# Editing a nanobody against a Campylobacteraceae beta-lactamase

The target was a Campylobacteraceae protein annotated as a beta-lactamase, possibly just one domain of it. The site was a mostly helical surface mixing hydrophobic and charged side chains.

Target sequence: MKKITKILVFSIPIFFLGCTAQNQGVKPSATTQSGKQDSQIVQKATTNLAQICDGLSIADCAYKGDKFYNQGDFRSAIYAYDTNCARQDVNSCLKMAKMFEKGEGVSVSKAAALDIYERACYSGNTPSCKDMQRLQK

The starting binder, a 117-residue nanobody: EVQLVESGGGLVQPGGSLRLSCVGSGRILMLYRTGWYRQAPGQEPEFLARISVVDITDYADSVKGRFTISRDLAKSTVYLQMDYLKPEDTAVYYCNAYRLLSSDSAWGQGTQVTVSS

This is the structural model for those sequences.
């Protein structure tokens, strides 16, 4: 009887994957003009995408994801949203779902999008119920 | 509820390689974050590697460069390739999966890896 499945779970280790919000430097100005240079610097910084939100709060990681998304760097954006979604930030999960629908940063997957919308809908996010129904046709 | 079954464990000499497999059934594995952990007798479980639904990989420092997580969604399988094995890698290896927007997780039964000279 192989039942490691309930390790008593004194830890869902995913929460311990080093997302420790610690020393954050002074937040750089969000209005720096040269958006292209900022995009290049941000792209270089995200070549280590597993660490894209290391030490960031859910809010700061969401802001970073939105910044990448608005710059068209969908790969970096979806990695930030995935990190937040693992921390149960529903809004970041929903942004991922929309990106799965459009194939932004990932291959198109209506199945992944639908699963996220279903989970969000059943947890009380009413707008997600409309997206769920739309994908079920 | 995904169901997970590990395989590929066994006895191997130091410096050898093994590939562990974790086959998921019940639901499409791409909907889950999956990972590998190990537990030696008398120790707490140790995180080894994780692969997200968007293929972000993350590794514990103790195995970085030696272990590689990957997945083949067509086969509903997550792999752990283990190279340059050492006696301290001896443990029971578990895969796990958890669904987005859920705190519930599924674990496999474990597969024994023994590295012995």
């Amino acid at each position: 009887m192989k039942k490691i499945t309930k390790i008593l779970v004194f830890s869902i280790p995913i929460f311990f994957l080093g997302c420790t919000a610690q020393n954050q430097g002074v937040k750089p100005s969000a209005t720096t003009q040269s958006g292209k240079q900022d995009s290049q610097i941000v792209q270089k910084a995200t070549t280590n995408l597993a660490q894209i939100c290391d030490g960031l709060s859910i809010a700061d990681c969401a802001y970073k994801g939105d910044k990448f998304y608005n710059q068209g760097d969908f790969r970096s954006a979806i990695y930030a949203y995935d990190t937040n979604c693992a921390r149960q930030d529903v809004n970041s999960c929903l942004k991922m779902a929309k990106m799965f629908e459009k194939g932004e940063g990932v291959s198109v997957s209506k199945a992944a999008a639908l699963d996220i919308y279903e989970r969000a809908c059943y947890s009380g996010n009413t707008p997600s119920c409309k997206d769920m129904q739309r994908l079920q046709k | 509820e995904v169901q997970l079954v590990e395989s590929g464990g066994g006895l191997v000499q130091p410096g050898g390689s093994l590939r562990l497999s974790c086959v998921g059934s019940g639901r499409i594995l791409m909907l889950y974050r999956t990972g590998w952990y190990r537990q030696a007798p008398g120790q707490e479980p140790e995180f080894l590697a994780r692969i997200s639904v968007v293929d972000i990989t993350d590794y514990a420092d103790s195995v970085k460069g030696r272990f590689t997580i990957s997945r083949d969604l067509a086969k509903s399988t997550v792999y752990l390739q283990m190279d340059y094995l050492k006696p301290e890698d001896t443990a029971v290896y578990y895969c796990n999966a958890y669904r987005l927007l859920s705190s519930d997780s599924a674990w496999g039964q474990g597969t024994q890896v023994t590295v012995s000279s």

All structures and outcomes here were computed, with no measured affinities behind them. Numbering is sequential along each chain, not an antibody scheme. Every edit was to the nanobody's binding loops (CDRs), and each candidate was built on, and compared with, the best design so far.

## Candidate 1: Val54Pro and Tyr98Asn

With Val54Pro in CDR2 and Tyr98Asn in CDR3, the nanobody was predicted to bind far worse. Val54 had nestled among the target's Ile78, Tyr79, Asp82, Phe100 and Val106, while Tyr98 had met target Ile14. The candidate could not be placed reliably. Proline may have distorted the loop, but losing the aromatic ring could also have mattered.

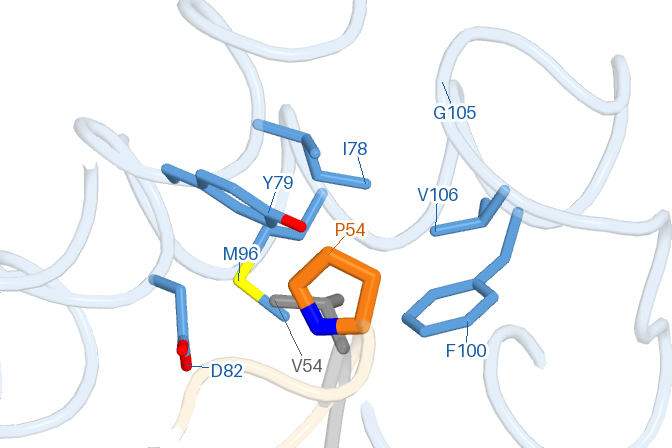
Val54Pro laid onto the earlier pose, with the old side chain gray, the new one orange, and target residues including Ile78, Phe100 and Val106 blue. Only one of the repeated predictions is pictured each time, with dashes for its possible hydrogen bonds; the text goes by what most predictions agree on, which may be fewer bonds.

## Candidate 2: Arg33Tyr and Ile56Val

Arg33Tyr in CDR1 and Ile56Val in CDR2 left predicted binding about the same. Tyrosine kept arginine's contact with target Ala86 and added hydrogen bonds to target Asp82. Valine, shorter than isoleucine, retained the target's Tyr79 but lost Ala50 and Asp82. Gains and losses may have cancelled, and neither edit was kept.

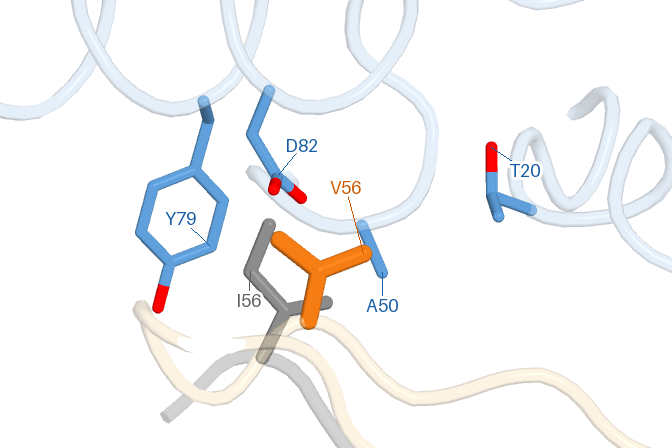
Ile56Val with target Ala50, Tyr79 and Asp82.

## Candidate 3: Val54Tyr and Ile56Lys

The candidate carrying Val54Tyr and Ile56Lys was predicted to bind far worse. Both original side chains had rested against target Tyr79 and Asp82, and no dependable arrangement emerged for their replacements. A bulky ring or a new charge could each have disrupted that packing.

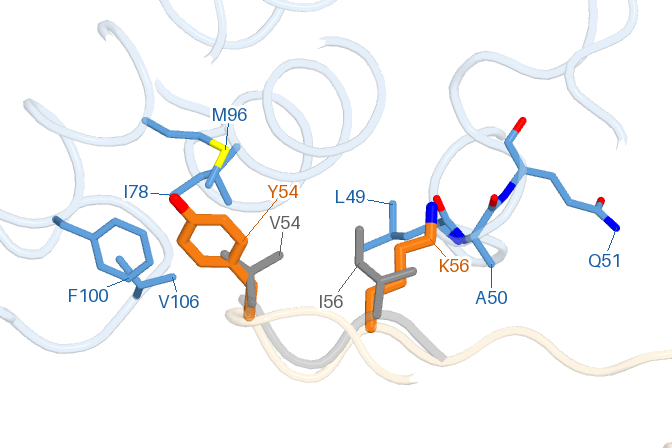
Val54Tyr and Ile56Lys laid onto the earlier pose, with target Ala50, Ile78 and Phe100.

## Candidate 4: Ser52Ala and Leu101Ile

Ser52Ala in CDR2 and Leu101Ile in CDR3 made predicted binding far worse. Ser52 had hydrogen-bonded to target Asp82, while Leu101 had lain against the target's Val90, Cys93, Arg119 and Ala120. Alanine lacks the hydroxyl, and isoleucine branches closer to the backbone. Either could have hurt, but the modelled complex was too uncertain to say.

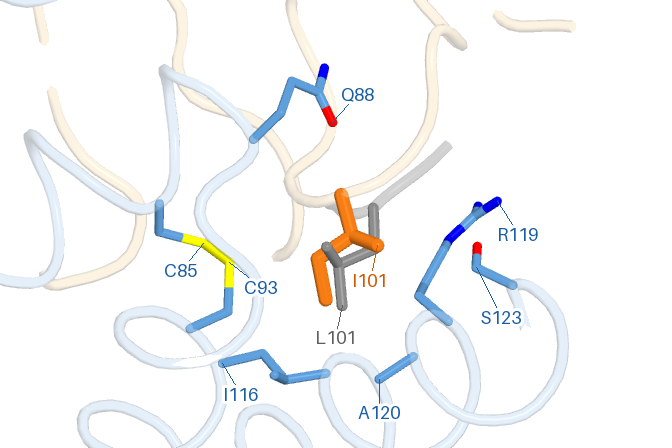
Leu101Ile with target Cys93, Arg119 and Ala120.

## Candidate 5: Arg27Thr and Leu101Gln

Pairing Arg27Thr in CDR1 with Leu101Gln gave a design predicted to bind far worse. Its placement was unresolved. Arg27 had made no consistent contact, so the likelier cause was a polar amide replacing leucine on a largely nonpolar patch.

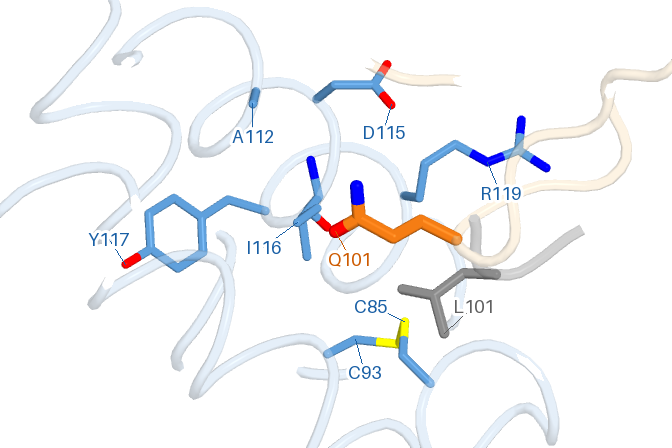
Leu101Gln laid onto the earlier pose, with target Cys93, Ile116 and Arg119.

## Candidate 6: Asp58Tyr and Leu101Asp

After Asp58Tyr in CDR2 and Leu101Asp, predicted binding was far worse. Asp58 had only grazed target Leu17, and the new contacts could not be trusted. Burying a carboxylate where leucine had met target Val90 and Cys93 would probably be costly, even with target Arg119 nearby.

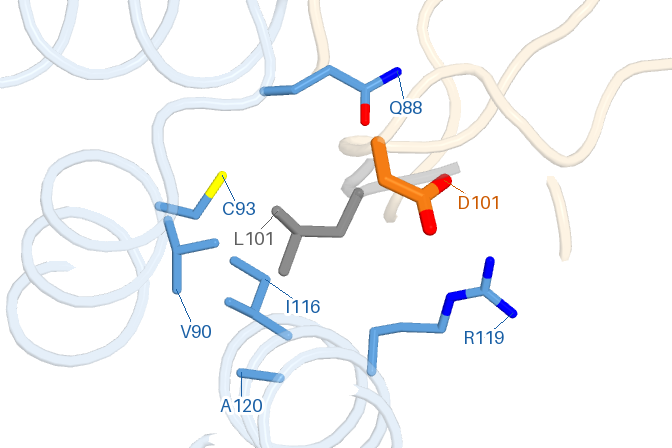
Leu101Asp laid onto the earlier pose, with target Val90, Cys93 and Arg119.

## Candidate 7: Arg50Asn and Ser105Ala

With Arg50Asn in CDR2 and Ser105Ala in CDR3, the nanobody was predicted to bind about as well as before. Asparagine gave up arginine's contacts with target Ile14 and Leu17, suggesting that they contributed little. Position 105 had no steady partner in either form. The starting design stayed in place.

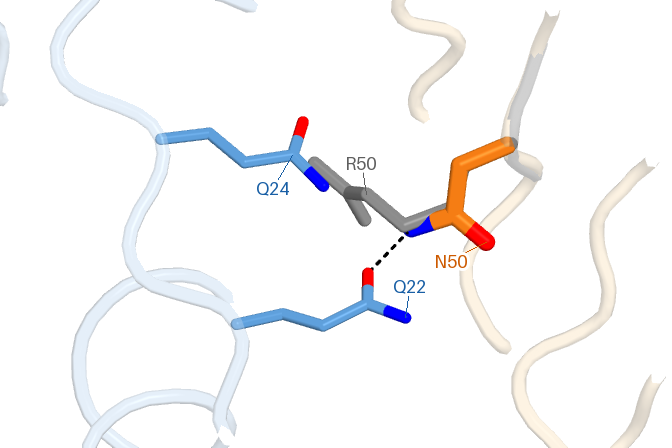
Arg50Asn, with the old binder laid onto the new pose, and target Gln22 and Gln24.

## Candidate 8: Leu101Val and Ser105Phe

Leu101Val with Ser105Phe was predicted to bind worse. Valine still reached the target's Cys93 and Arg119, but lost Val90, Ala120 and leucine's backbone hydrogen bond to Arg119. The new phenylalanine found no lasting contact. Valine was probably too short to fill the space, although its effect was not isolated.

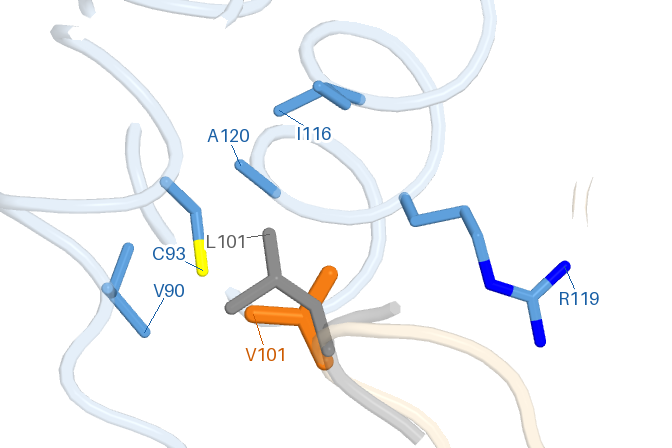
Leu101Val with target Val90, Cys93, Arg119 and Ala120.

## Candidate 9: Arg99Glu and Ser105Thr

The CDR3 edits Arg99Glu and Ser105Thr worsened predicted binding. Arg99 had formed a salt bridge with target Asp115 while lying against the like-charged target Arg119. Glutamate bridged to Arg119 instead, but the nanobody shifted and its Leu101 and Ser102 lost their hydrogen bonds to that residue. Thr105 stayed unengaged. Relieving the apparent repulsion may have cost more than it gained.

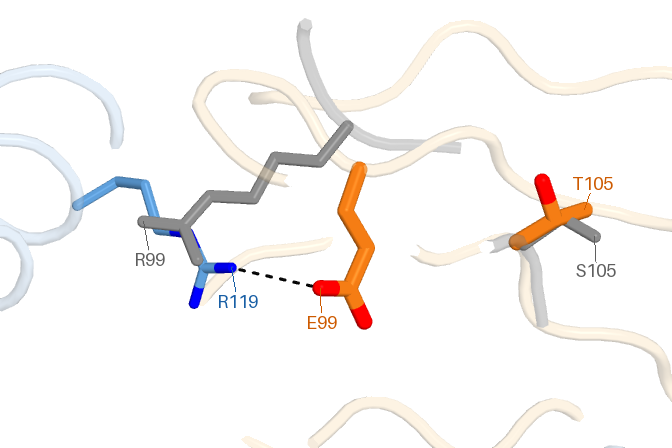
Arg99Glu and Ser105Thr, with the old binder laid onto the new pose, and target Arg119.

## Candidate 10: Arg50Ala and Leu100Val

Predicted binding was essentially unchanged by Arg50Ala and the CDR3 edit Leu100Val. Alanine shed the contacts with target Ile14 and Leu17, which again looked dispensable. Valine kept the target's Cys85 and exchanged Ile116 for Cys93, so a smaller nonpolar residue seemed tolerable here. Neither edit was carried forward.

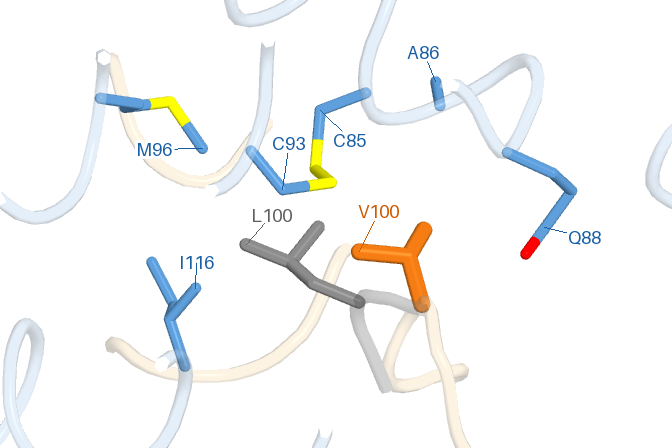
Leu100Val with target Cys85, Cys93 and Ile116.

## Candidate 11: Arg33Glu and Ser105Gly

Arg33Glu plus Ser105Gly produced a candidate predicted to bind worse. Position 33 lost target Ala86 and only brushed the target's Phe16 and Leu17, while position 105 remained without a partner. Glutamate may have been repelled by target Asp82, or glycine may have loosened CDR3.

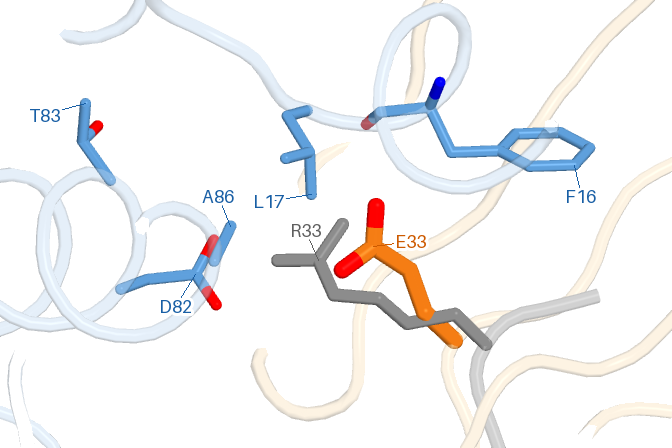
Arg33Glu with target Phe16, Leu17, Asp82 and Ala86.

## Candidate 12: Asp58Thr and Leu100Pro

With Asp58Thr and Leu100Pro, the nanobody was predicted to bind better. Threonine lost aspartate's faint contact with target Leu17, and proline kept target Cys85 but not Ile116. The backbone hydrogen bond from binder Leu101 moved from target Arg119 to Gln88. These contacts did not explain the gain, though proline might have stiffened CDR3 in a useful shape. Both edits entered the best design so far.

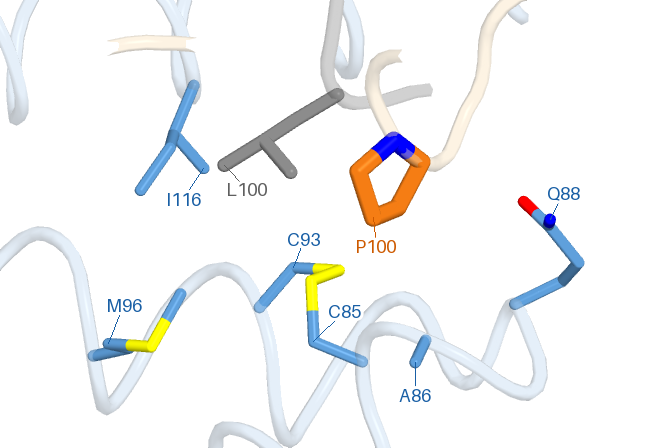
Leu100Pro with target Cys85, Gln88 and Ile116.

## Candidate 13: Ile56Tyr and Thr58Leu

Adding Ile56Tyr and Thr58Leu to candidate 12 made predicted binding worse. Tyrosine hydrogen-bonded to the target backbone from Leu49 through Ile52 and leaned on Leu49, Ala50 and Tyr79, though it lost isoleucine's contact with Asp82. The new leucine skimmed target Gln51. The added contacts left the decline unexplained; perhaps accommodating the ring moved the nanobody unfavorably.

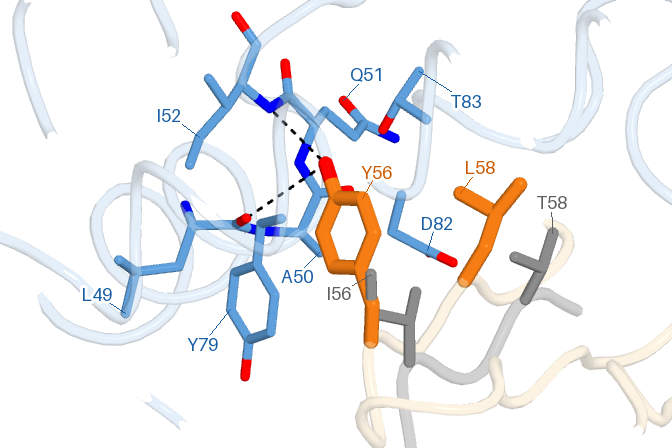
Ile56Tyr and Thr58Leu with target Leu49, Ala50, Gln51 and Tyr79.

## Candidate 14: Val54Ile and Leu101Arg

The combination of Val54Ile and Leu101Arg was predicted to bind far worse. In candidate 12, Val54 had contacted the target's Ile78, Tyr79, Asp82 and Val106, and Leu101 the target's Gln88, Val90, Cys93 and Ala120. No credible complex emerged after the edits. Arginine's length and charge were the more drastic change, but isoleucine's extra bulk could not be cleared of blame.

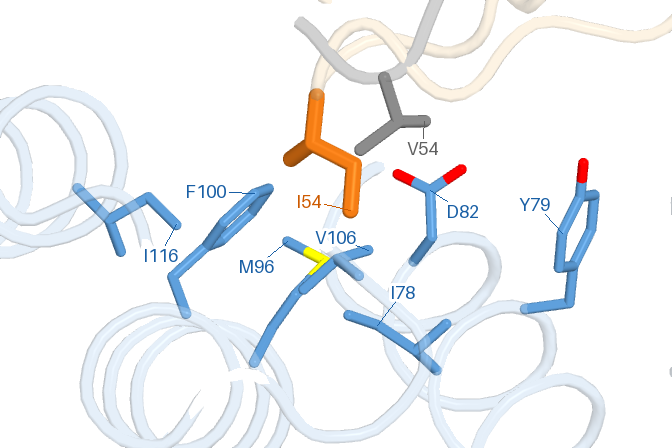
Val54Ile with target Ile78, Tyr79, Asp82 and Val106.

## Candidate 15: Val54Leu and Leu101Ile

Val54Leu and Leu101Ile left predicted binding far worse. Both preserved hydrophobic character at the same two target patches, yet the nanobody's position became uncertain. This suggested that side-chain shape mattered at one or both positions.

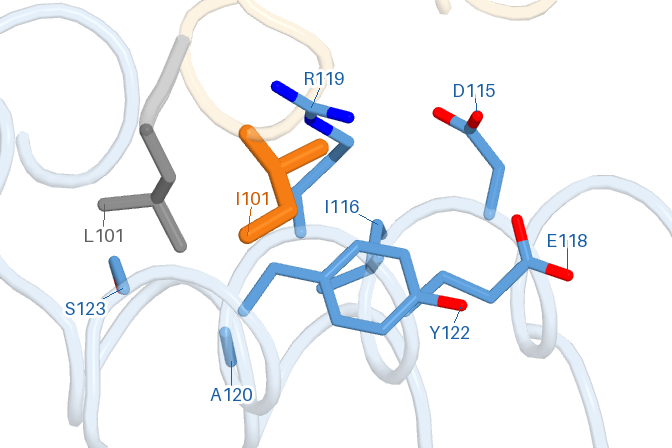
Leu101Ile laid onto the earlier pose, with target Ile116, Arg119 and Ala120.

## Candidate 16: Ile28Thr and Ile56Gly

The candidate with Ile28Thr in CDR1 and Ile56Gly was predicted to bind better. Position 28 had no stable contact before or after. Glycine gave up the target's Ala50 and Asp82 and scarcely reached Tyr79, so contacts alone offered no explanation. Removing the side chain may have let CDR2 settle, or threonine may have suited CDR1. Both edits were carried forward.

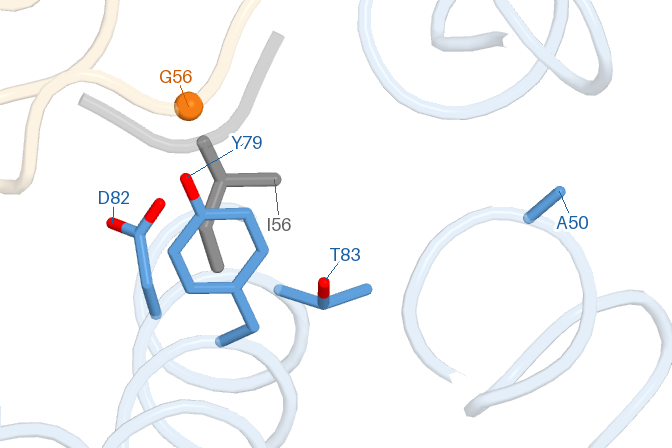
Ile56Gly with target Ala50, Tyr79 and Asp82.

## Candidate 17: Arg33Ser and Ser103Thr

Arg33Ser and the CDR3 edit Ser103Thr gave a design predicted to bind better than candidate 16. There, Arg33 had formed a salt bridge with target Asp82 and touched Ala86. Serine did neither, and position 103 never engaged the target steadily. As the nanobody shifted, its Leu31 gained target Ala111, its Pro100 moved from target Cys85 to Ile116, and its Leu101 released target Gln88. A smaller residue 33 may have allowed a better overall fit, but the edits were not separated. Both were kept.

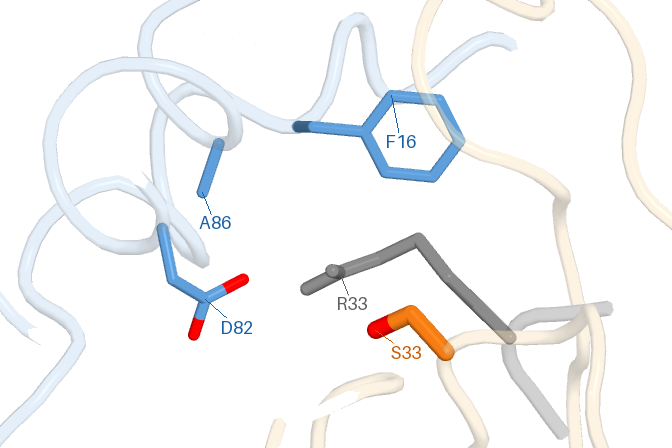
Arg33Ser with target Phe16, Asp82 and Ala86.

## The final design

Candidate 17 was the overall best, carrying Ile28Thr, Arg33Ser, Ile56Gly, Asp58Thr, Leu100Pro and Ser103Thr. It was predicted to bind far better than the start, with a confidently modelled interface.

Final sequence: EVQLVESGGGLVQPGGSLRLSCVGSGRTLMLYSTGWYRQAPGQEPEFLARISVVDGTTYADSVKGRFTISRDLAKSTVYLQMDYLKPEDTAVYYCNAYRPLSTDSAWGQGTQVTVSS

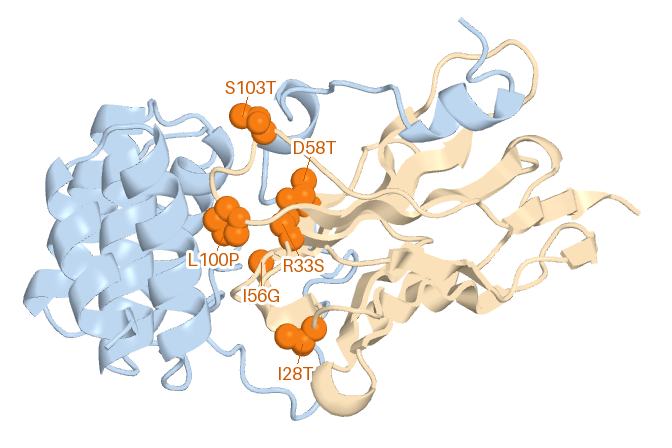
The final complex, with the target pale blue, the binder pale orange and side chains differing from the start as orange spheres.

## What this target wants from a binder

The predictions favored two closely fitted hydrophobic contacts. In CDR2, Val53 and Val54 shared the target's Met96 and Phe100, with Val54 also reaching target Ile78 and Val106 and hydrogen-bonding through its backbone to target Arg75. In CDR3, Leu101 covered the target's Val90, Cys93, Arg119 and Ala120. Every candidate replacing Val54 or Leu101 fared worse, even with similar side chains, although each carried a second edit.

Around these, the favored design had a small hydroxyl at Ser52 for target Asp82, a positive charge at Arg99 for target Asp115, and nonpolar Leu31 against target Ala111 and Ala112. Its compact Pro100 met target Ile116 and made a backbone hydrogen bond to target Arg119.

The predictions also leaned toward small residues at binder positions 33 and 56, and away from candidates with an acid at 33 or 99, a large residue at 56, or a polar one at 101. Extra contacts were a poor guide, since every predicted improvement gave some up while keeping Val54 and Leu101.